# Shaping an antibody interface on a blue copper domain

The binder, an antibody Fv, covers a surface of strands, loops and a short helix on a blue (type 1) copper domain-containing protein from an unclassified Gemmatimonadota bacterium. All structures and binding outcomes described here are computed predictions, not experimental measurements.

Target, possibly a single domain of the protein: MRTNQPLVNLAATAEVVIEGIRFWTDTVTISAGQAVKWVNRDNLEHTVTFDARNAARLSGSLPPKGELAIQFDQPGTYAYHCTPHPTMKGVVVVK

Starting design: VH: EVQLVESGAEVKKPGASVKVSCKASGYNFTKHAIHWVRQAPGQRLEWMGWIYPKSDYAKYSQKFQDRVTITRDTSASTAYMELSSLRSEDTAIYYCARPATANGRIVIPFNFYYLGYWGQGTLVTVSS VL: QSALTQPASVSGSPGQSITISCTGTSSDVVYLDILSWFQQHPGKAPKLMLYDVSNRPSGVSSRFSGSKSGNTASLTISGLQAEDEADYYCSSLTDLWFRVFGGGTKLTVL

The predicted pose of the binder on its target:
């Protein structure tokens, strides 16, 4: 049997709110294996688009009122932006 | 188990409209997008659009945006695709599909990457 | 022109390995790192065979493998079997919102 439910470590999930065409907060720090959850409170479409090619598979889209959670397994600094709003920037720091 | 069951085959005349339904079961219908993909005989798969049922937000392929409307009825757990101004080249099998998250990366259900669940397909024939 | 280009057909004999290519026009247009492969037998809905270039869903044979180099993703089927005869499609996203499919490759097992 296969379930389509996302696997999220809720005790270790940091949250980034998207509102007013901004990431709140623009820098979030987590440990390897933890997740970041984005919550889109705008009535606009947004993306979390990672800048580095080797992080492109972590990128995702958020329709109005959509949510996106991504688990980061490798330490590093992961800069991202919103594609339709390129000045909208954020960073995930994974230790 | 996730299931997508589509409405039966349709025969239409040029200029008519068709509305195909996709009834979902086995999951929370509002939390996952439904995509529509068609395939004309002997032709490639063509993506038409998707709907996010929670916010009733739809996005359409540029090719179809003037003629396609994707809607949903959350109380019936059903998505719909309506294609208007039908032409003979619209003869195709129309699939609904839903994203799946496979092993490894955890993504809450608004990720459109991996169409892992498919309806059985609805043949729409447009002939004069 | 399609954003993802596949050969129209490939063929092989039972037991051989074959490779199907899928080439993007630009890495800025198509996200190859999240590319999927689908198998489609006649009269059937597509079946997801690989995601994220090389990952197999549960229930897919290890004979199916994937790789990427530059702007080209590849599906390799080892130990070719008669039931592998099908159409194969690559698919990914542009701008994280729009799905695109390659033109499909008909695999014939001789």
């Amino acid at each position: 049997m296969r379930t389509n439910q996302p696997l999220v470590n809720l005790a270790a999930t940091a949250e980034v709110v998207i509102e007013g065409i901004r990431f709140w907060t623009d820098t979030v720090t987590i440990s390897a294996g933890q997740a970041v959850k984005w919550v889109n409170r705008d009535n606009l479409e947004h993306t979390v688009t990672f800048d580095a090619r080797n992080a492109a598979r972590l990128s995702g889209s958020l329709p109005p009122k959509g949510e996106l959670a991504i688990q980061f397994d490798q330490p590093g600094t992961y800069a991202y932006h919103c594609t339709p709003h390129p000045t909208m920037k954020g960073v995930v720091v994974v230790k | 188990e996730v299931q997508l069951v589509e409405s039966g085959a349709e025969v239409k005349k040029p200029g008519a409209s068709v509305k195909v339904s996709c009834k979902a079961s086995g999951y929370n219908f509002t939390k996952h997008a439904i995509h529509w993909v068609r395939q004309a005989p002997g032709q490639r798969l063509e993506w038409m659009g998707w709907i996010y049922p929670k916010s009733d937000y739809a996005k359409y392929s540029q090719k179809f945006q003037d003629r396609v409307t994707i809607t949903r009825d959350t109380s019936a757990s059903t998505a719909y695709m309506e294609l208007s101004s039908l032409r003979s080249e619209d003869t195709a099998i129309y699939y609904c599909a839903r994203p799946a998250t496979a092993n490894g990366r955890i993504v809450i259900p608004f990720n459109f990457y991996y169409l892992g669940y498919w309806g059985q397909g609805t043949l729409v024939t447009v002939s004069s | 022109q399609s954003a993802l280009t596949q050969p129209a057909s490939v063929s092989g004999s039972p037991g051989q390995s074959i490779t199907i290519s899928c080439t993007g026009t630009s890495s800025d247009v198509v996200y190859l790192d999240i590319l999927s492969w689908f198998q489609q037998h006649p009269g059937k809905a597509p079946k997801l065979m690989l995601y994220d270039v090389s990952n197999r869903p549960s229930g897919v044979s290890s004979r199916f493998s994937g790789s990427k180099s530059g702007n080209t993703a590849s599906l390799t089927i080892s130990g070719l079997q008669a039931e592998d005869e099908a159409d194969y499609y690559c698919s990914s996203l542009t701008d994280l919102w729009f799905r695109v499919f390659g033109g499909g490759t008909k695999l014939t097992v001789l």

Heavy- and light-chain residues carry the prefixes H: and L:, and target residues have none. Numbering is sequential along each chain. Each variant is built on and compared with the template, the best design so far.

## 1. H:F110V/L:L32Y/L:I34Y

H:Phe110 grazes Ser61 and Pro63, L:Leu32 has no stable contact, and L:Ile34 rests against Arg57. The edits are expected to enhance affinity and form the new template. In a shifted pose, H:Val110 meets Pro63, while L:Tyr32 stays free. L:Tyr34 keeps the Arg57 contact and hydrogen-bonds to the backbone of Arg57 and Ser59, a plausible source of the gain, since isoleucine lacks a polar group.

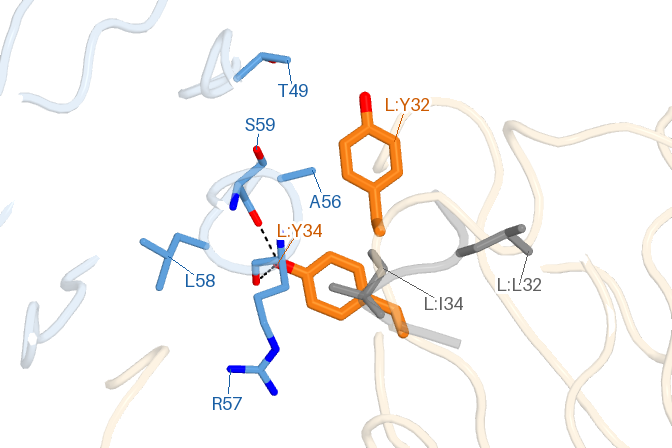
L:I34Y/L:L32Y near Thr49, Arg57 and Ser59, with old side chains gray, new ones orange and target residues blue. Throughout, dashed lines are the polar contacts of just the one model drawn; the description keeps to bonds found in a majority of the models.

## 2. H:A100V/H:G104D/L:L96I

H:Ala100 makes no lasting contact, and H:Gly104 brushes Leu7, Gln71 and Asp73. L:Leu96 touches Thr47, Ser59 and Gly60, and its backbone hydrogen-bonds to Ser61. This variant is predicted to diminish binding sharply. No new residue engages the target, and L:Trp97 leaves Leu62 and Pro63, suggesting that CDR-L3 is displaced.

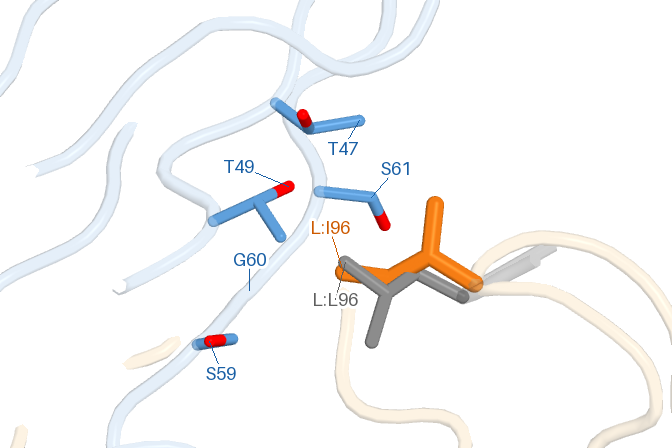
L:L96I beside Thr47, Ser59, Gly60 and Ser61.

## 3. L:Y32W/L:L96T/L:W97L

L:Tyr32 is free, L:Leu96 holds the contacts just described, and L:Trp97 spans Glu45, Thr47 and Ser61 to Pro63. The combination is predicted to be strongly deleterious. L:Trp32 and L:Thr96 find no partner, and L:Leu97 only skims Glu45, Thr47 and Pro84. Leucine probably cannot cover the same area as the broad indole ring.

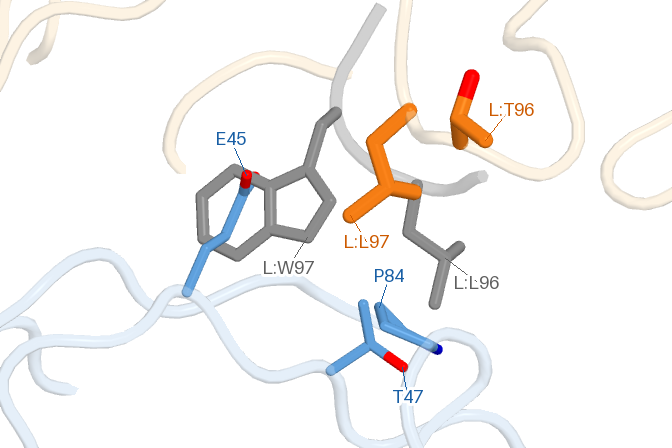
L:W97L/L:L96T near Glu45, Thr47 and Pro84, with the old binder laid onto the new pose.

## 4. H:Y52N/H:S55I/L:Y34S

H:Tyr52 lies against Pro63 and Gly66, H:Ser55 hydrogen-bonds to the Pro64 backbone, and L:Tyr34 binds at Arg57 and Ser59. Replacing them is expected to hurt badly. No reliable pose emerges, perhaps because aromatic surface and hydrogen-bonding groups are lost from both chains at once.

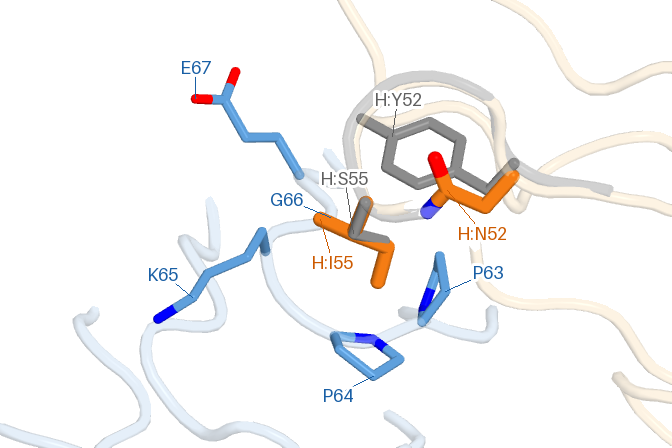
H:S55I/H:Y52N near Pro63 to Glu67, laid onto the template's pose.

## 5. H:R105A/H:I106M/H:V110H

In CDR-H3, H:Arg105 lightly touches residues including Leu7 and Arg57, H:Ile106 grazes Ala69, and H:Val110 contacts Pro63. The edits are expected to reduce affinity. H:Met106 reaches Leu7, but H:Ala105 is disengaged and H:His110 trades Pro63 for glancing contacts. A bulkier ring may fit poorly here.

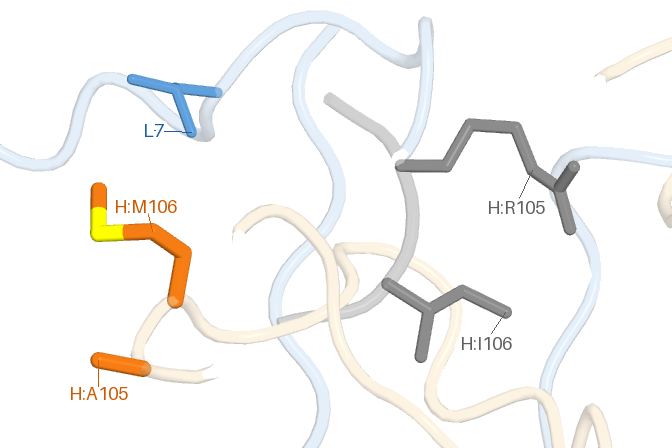
H:I106M/H:R105A near Leu7, with the old binder laid onto the new pose.

## 6. H:F112Q/L:D95I

H:Phe112 just reaches Ser61, and L:Asp95 has no regular partner. The pair is predicted to boost binding and is carried forward as the template. H:Gln112 and L:Ile95 merely brush Ser61 and Thr83, respectively, so any benefit is probably indirect. The pose shifts, bringing H:Ile108 onto Ala69 and L:Tyr32 onto Thr49, although L:Leu96 loses its Ser61 hydrogen bond and L:Lys68 approaches the like-charged Arg53.

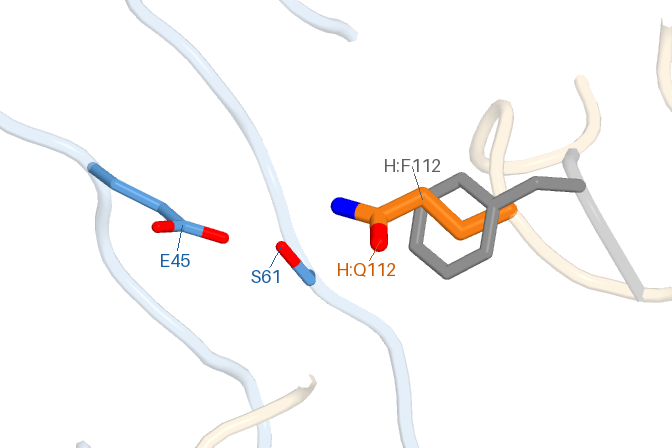
H:F112Q beside Glu45 and Ser61.

## 7. L:Y31D/L:D33Q/L:L96Y

L:Tyr31 skims Thr49, Phe50, Arg53 and Ala56, L:Asp33 forms a salt bridge with Arg57, and L:Leu96 now only grazes Thr83. These edits are predicted to be deleterious. L:Asp31 pairs with Arg53, but L:Gln33 and L:Tyr96 are unengaged and L:Tyr32 leaves Thr49 and Ser59. The new salt bridge apparently cannot offset the losses.

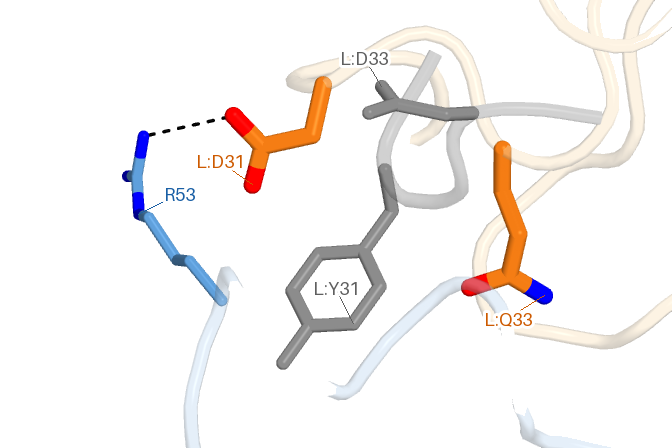
L:Y31D/L:D33Q near Arg53, with the old binder laid onto the new pose.

## 8. H:S55R/H:I106L/L:D33T

H:Ser55 sits against Pro64 and Lys65, H:Ile106 brushes Leu7, and L:Asp33 pairs with Arg57. A large loss of affinity is expected. The pose becomes uncertain. Threonine cannot form the salt bridge, and a long, positive arginine may be ill suited to a site beside Lys65.

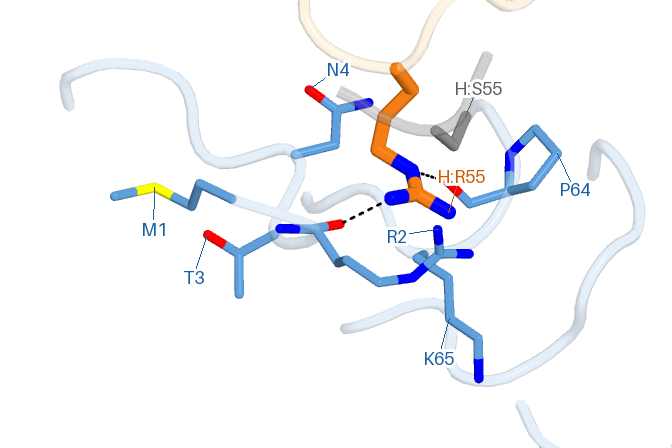
H:S55R near Met1 to Asn4, Pro64 and Lys65.

## 9. L:D33Q/L:L96Y

Variant 7 is repeated without L:Y31D, again replacing the partner of Arg57 and the residue near Thr83. Binding is predicted to diminish greatly. L:Gln33 touches Ala56 and L:Tyr96 grazes Pro84, while L:Tyr32 loses its contacts and L:Tyr34 its hydrogen bond to Arg57. The milder loss in variant 7 suggests that L:Asp31 partly compensates there through Arg53.

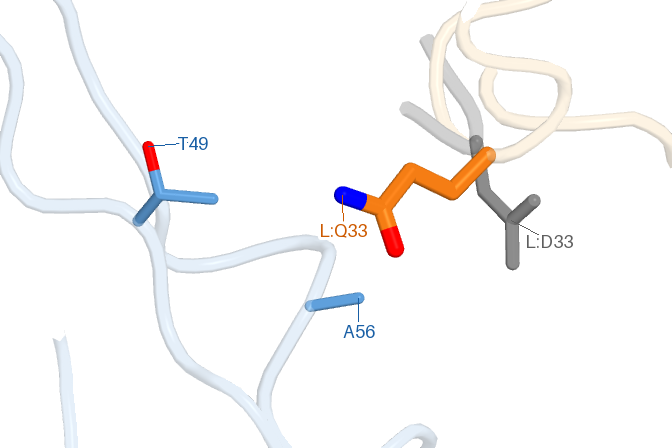
L:D33Q near Thr49 and Ala56, with the old binder laid onto the new pose.

## 10. H:V110F/H:Q112F/L:Y34I

H:Val110, now against Leu68, H:Gln112, near Ser61, and the hydrogen-bonding L:Tyr34 all revert to their starting residues. The reversal is expected to hurt. H:Phe110 meets Pro63 and H:Phe112 meets Ser61, but L:Ile34 offers Arg57 only nonpolar contact, and L:Tyr32 disengages. The light-chain losses may outweigh the added aromatic contact.

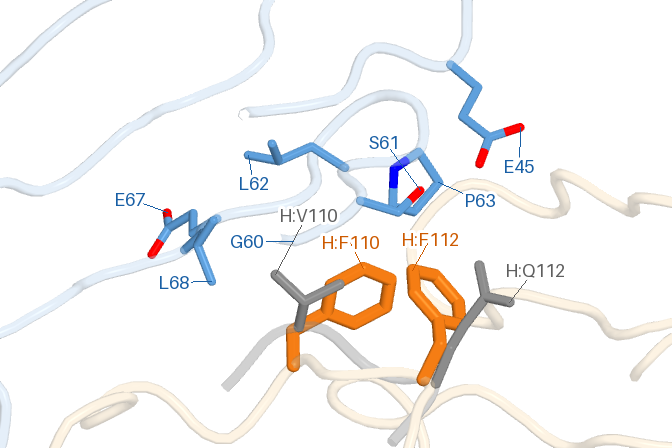
H:V110F/H:Q112F near Ser61, Pro63 and Leu68.

## 11. H:V110F/L:Y31N/L:Y34I

The residues facing Leu68 and Arg57 revert again, and L:Tyr31, loosely placed by the helix, also changes. This set is expected to reduce affinity. H:Phe110 covers Ser61 to Pro63 and Leu68, while L:Asn31 grazes Ala56. The L:Tyr34 hydrogen bonds and L:Tyr32 contacts again disappear, a likely cost, although neither reversion is tested alone.

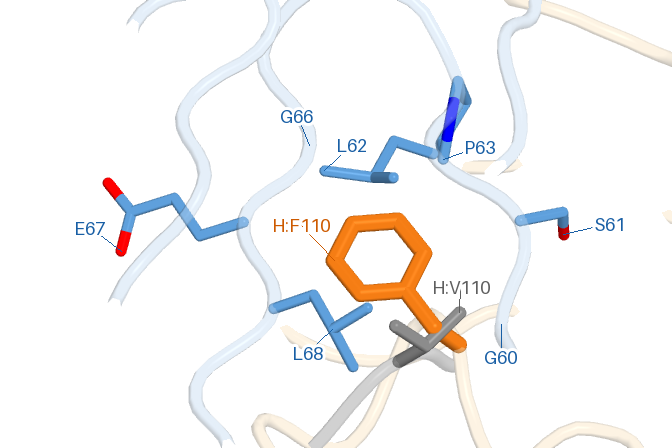
H:V110F near Ser61 to Pro63 and Leu68.

## 12. H:V107L/H:I108D/H:N111I

H:Val107 nestles among Leu7, Val8, Leu10 and Ala69, and H:Asn111 brushes Pro63. H:Ile108 contacts Lys37, Glu67 and Ala69, pairing its backbone with the last. The edits are predicted to be roughly neutral. H:Ile111 is free and H:Asp108 sits near the like-charged Glu67, but H:Leu107 takes over the backbone hydrogen bond with Ala69, which may preserve the loop's hold.

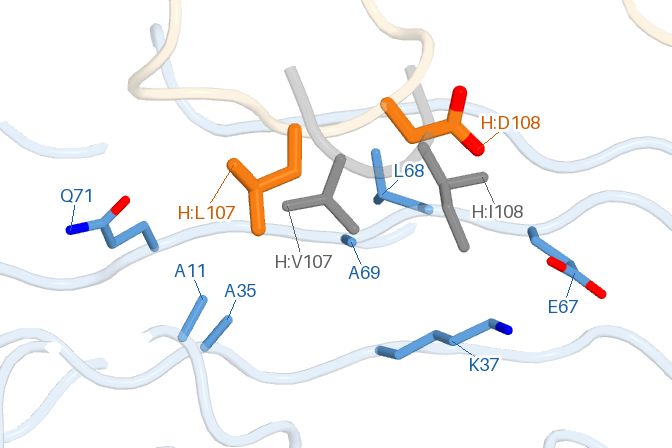
H:V107L/H:I108D near Lys37, Glu67 and Ala69.

## 13. H:V107I/H:Y113R

H:Val107 occupies its hydrophobic patch, and H:Tyr113 hydrogen-bonds to the Ser59 backbone. Little change in affinity is expected. H:Arg113 has no steady partner, whereas H:Ile107 contacts Ala69 and Gln71 and pairs with the Ala69 backbone. Gains and losses may cancel.

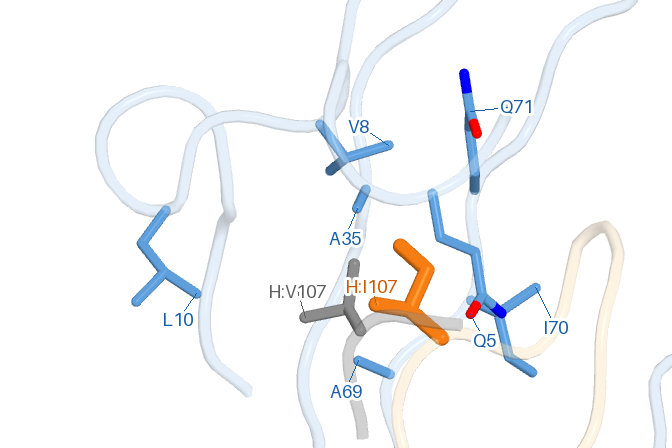
H:V107I near Val8, Leu10, Ala69 and Gln71.

## 14. H:R105V/H:V110N

H:Arg105 has no persistent contact, and H:Val110 touches Leu68. The predicted effect is essentially neutral. H:Val105 remains free, H:Asn110 skims Glu67, and H:Ile108 leaves Glu67. The lost contacts seem dispensable.

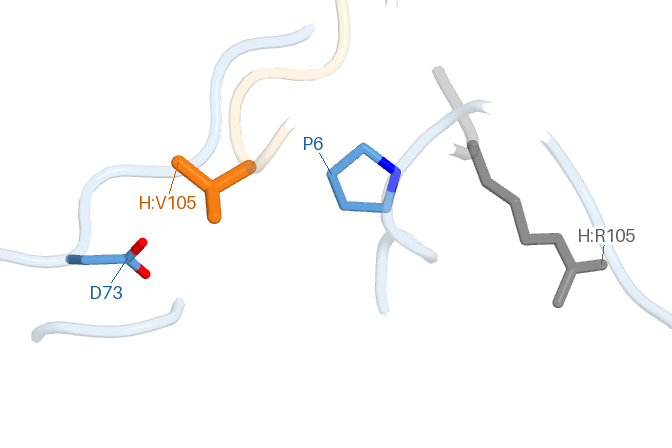
H:R105V near Pro6 and Asp73, with the old binder laid onto the new pose.

## 15. H:Y52V/H:I106L/L:L96V

H:Tyr52 covers Pro63, Lys65 and Gly66, while H:Ile106 and L:Leu96 graze Leu7 and Thr83, respectively. The variant is predicted to be severely deleterious. No dependable pose is found. As in variant 4, losing the tyrosine ring is a plausible cause, though the other edits may contribute.

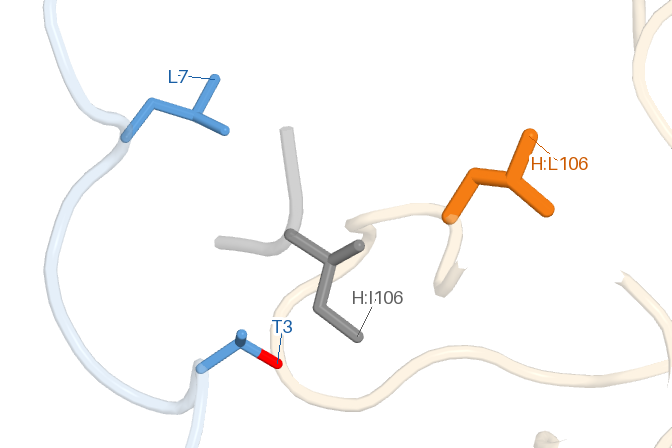
H:I106L near Thr3 and Leu7, laid onto the template's pose.

## The resulting design

Variant 6 is the best overall, carrying H:F110V/H:F112Q/L:L32Y/L:I34Y/L:D95I. It is predicted to bind better than the starting design, and its interface is modelled with moderate confidence.

Final design: VH: EVQLVESGAEVKKPGASVKVSCKASGYNFTKHAIHWVRQAPGQRLEWMGWIYPKSDYAKYSQKFQDRVTITRDTSASTAYMELSSLRSEDTAIYYCARPATANGRIVIPVNQYYLGYWGQGTLVTVSS VL: QSALTQPASVSGSPGQSITISCTGTSSDVVYYDYLSWFQQHPGKAPKLMLYDVSNRPSGVSSRFSGSKSGNTASLTISGLQAEDEADYYCSSLTILWFRVFGGGTKLTVL

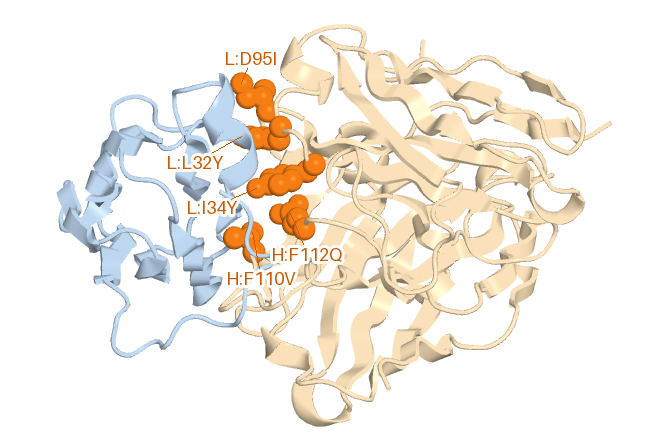
The final complex, with the target pale blue, the binder pale orange and side chains that differ from the start as orange spheres.

## What the target asks of a binder

Because edits come in groups, preferences at single positions remain inferences. Along the target's Pro63 to Gly66 stretch, the predictions favor the aromatic H:Tyr52 and the small, hydrogen-bonding H:Ser55, flanked by the unedited H:Trp50, H:Tyr57 and H:Lys59, which pairs with Glu45. Around Arg57 and Ser59, they favor the acidic L:Asp33 and a tyrosine at L:34 to reach the backbone, with L:Tyr32 against Thr49 and the broad L:Trp97 over Ser59 to Ser61.

CDR-H3 appears more tolerant, accepting valine, leucine or isoleucine at H:107 while a backbone hydrogen bond to Ala69 persists. The predictions argue against removing the Arg57 salt bridge, shrinking H:Tyr52, L:Tyr34 or L:Trp97, and placing bulky residues at H:55 or H:110. Every variant that replaces L:Leu96 is also predicted to lose affinity, although its sparse contacts in the final design do not explain why.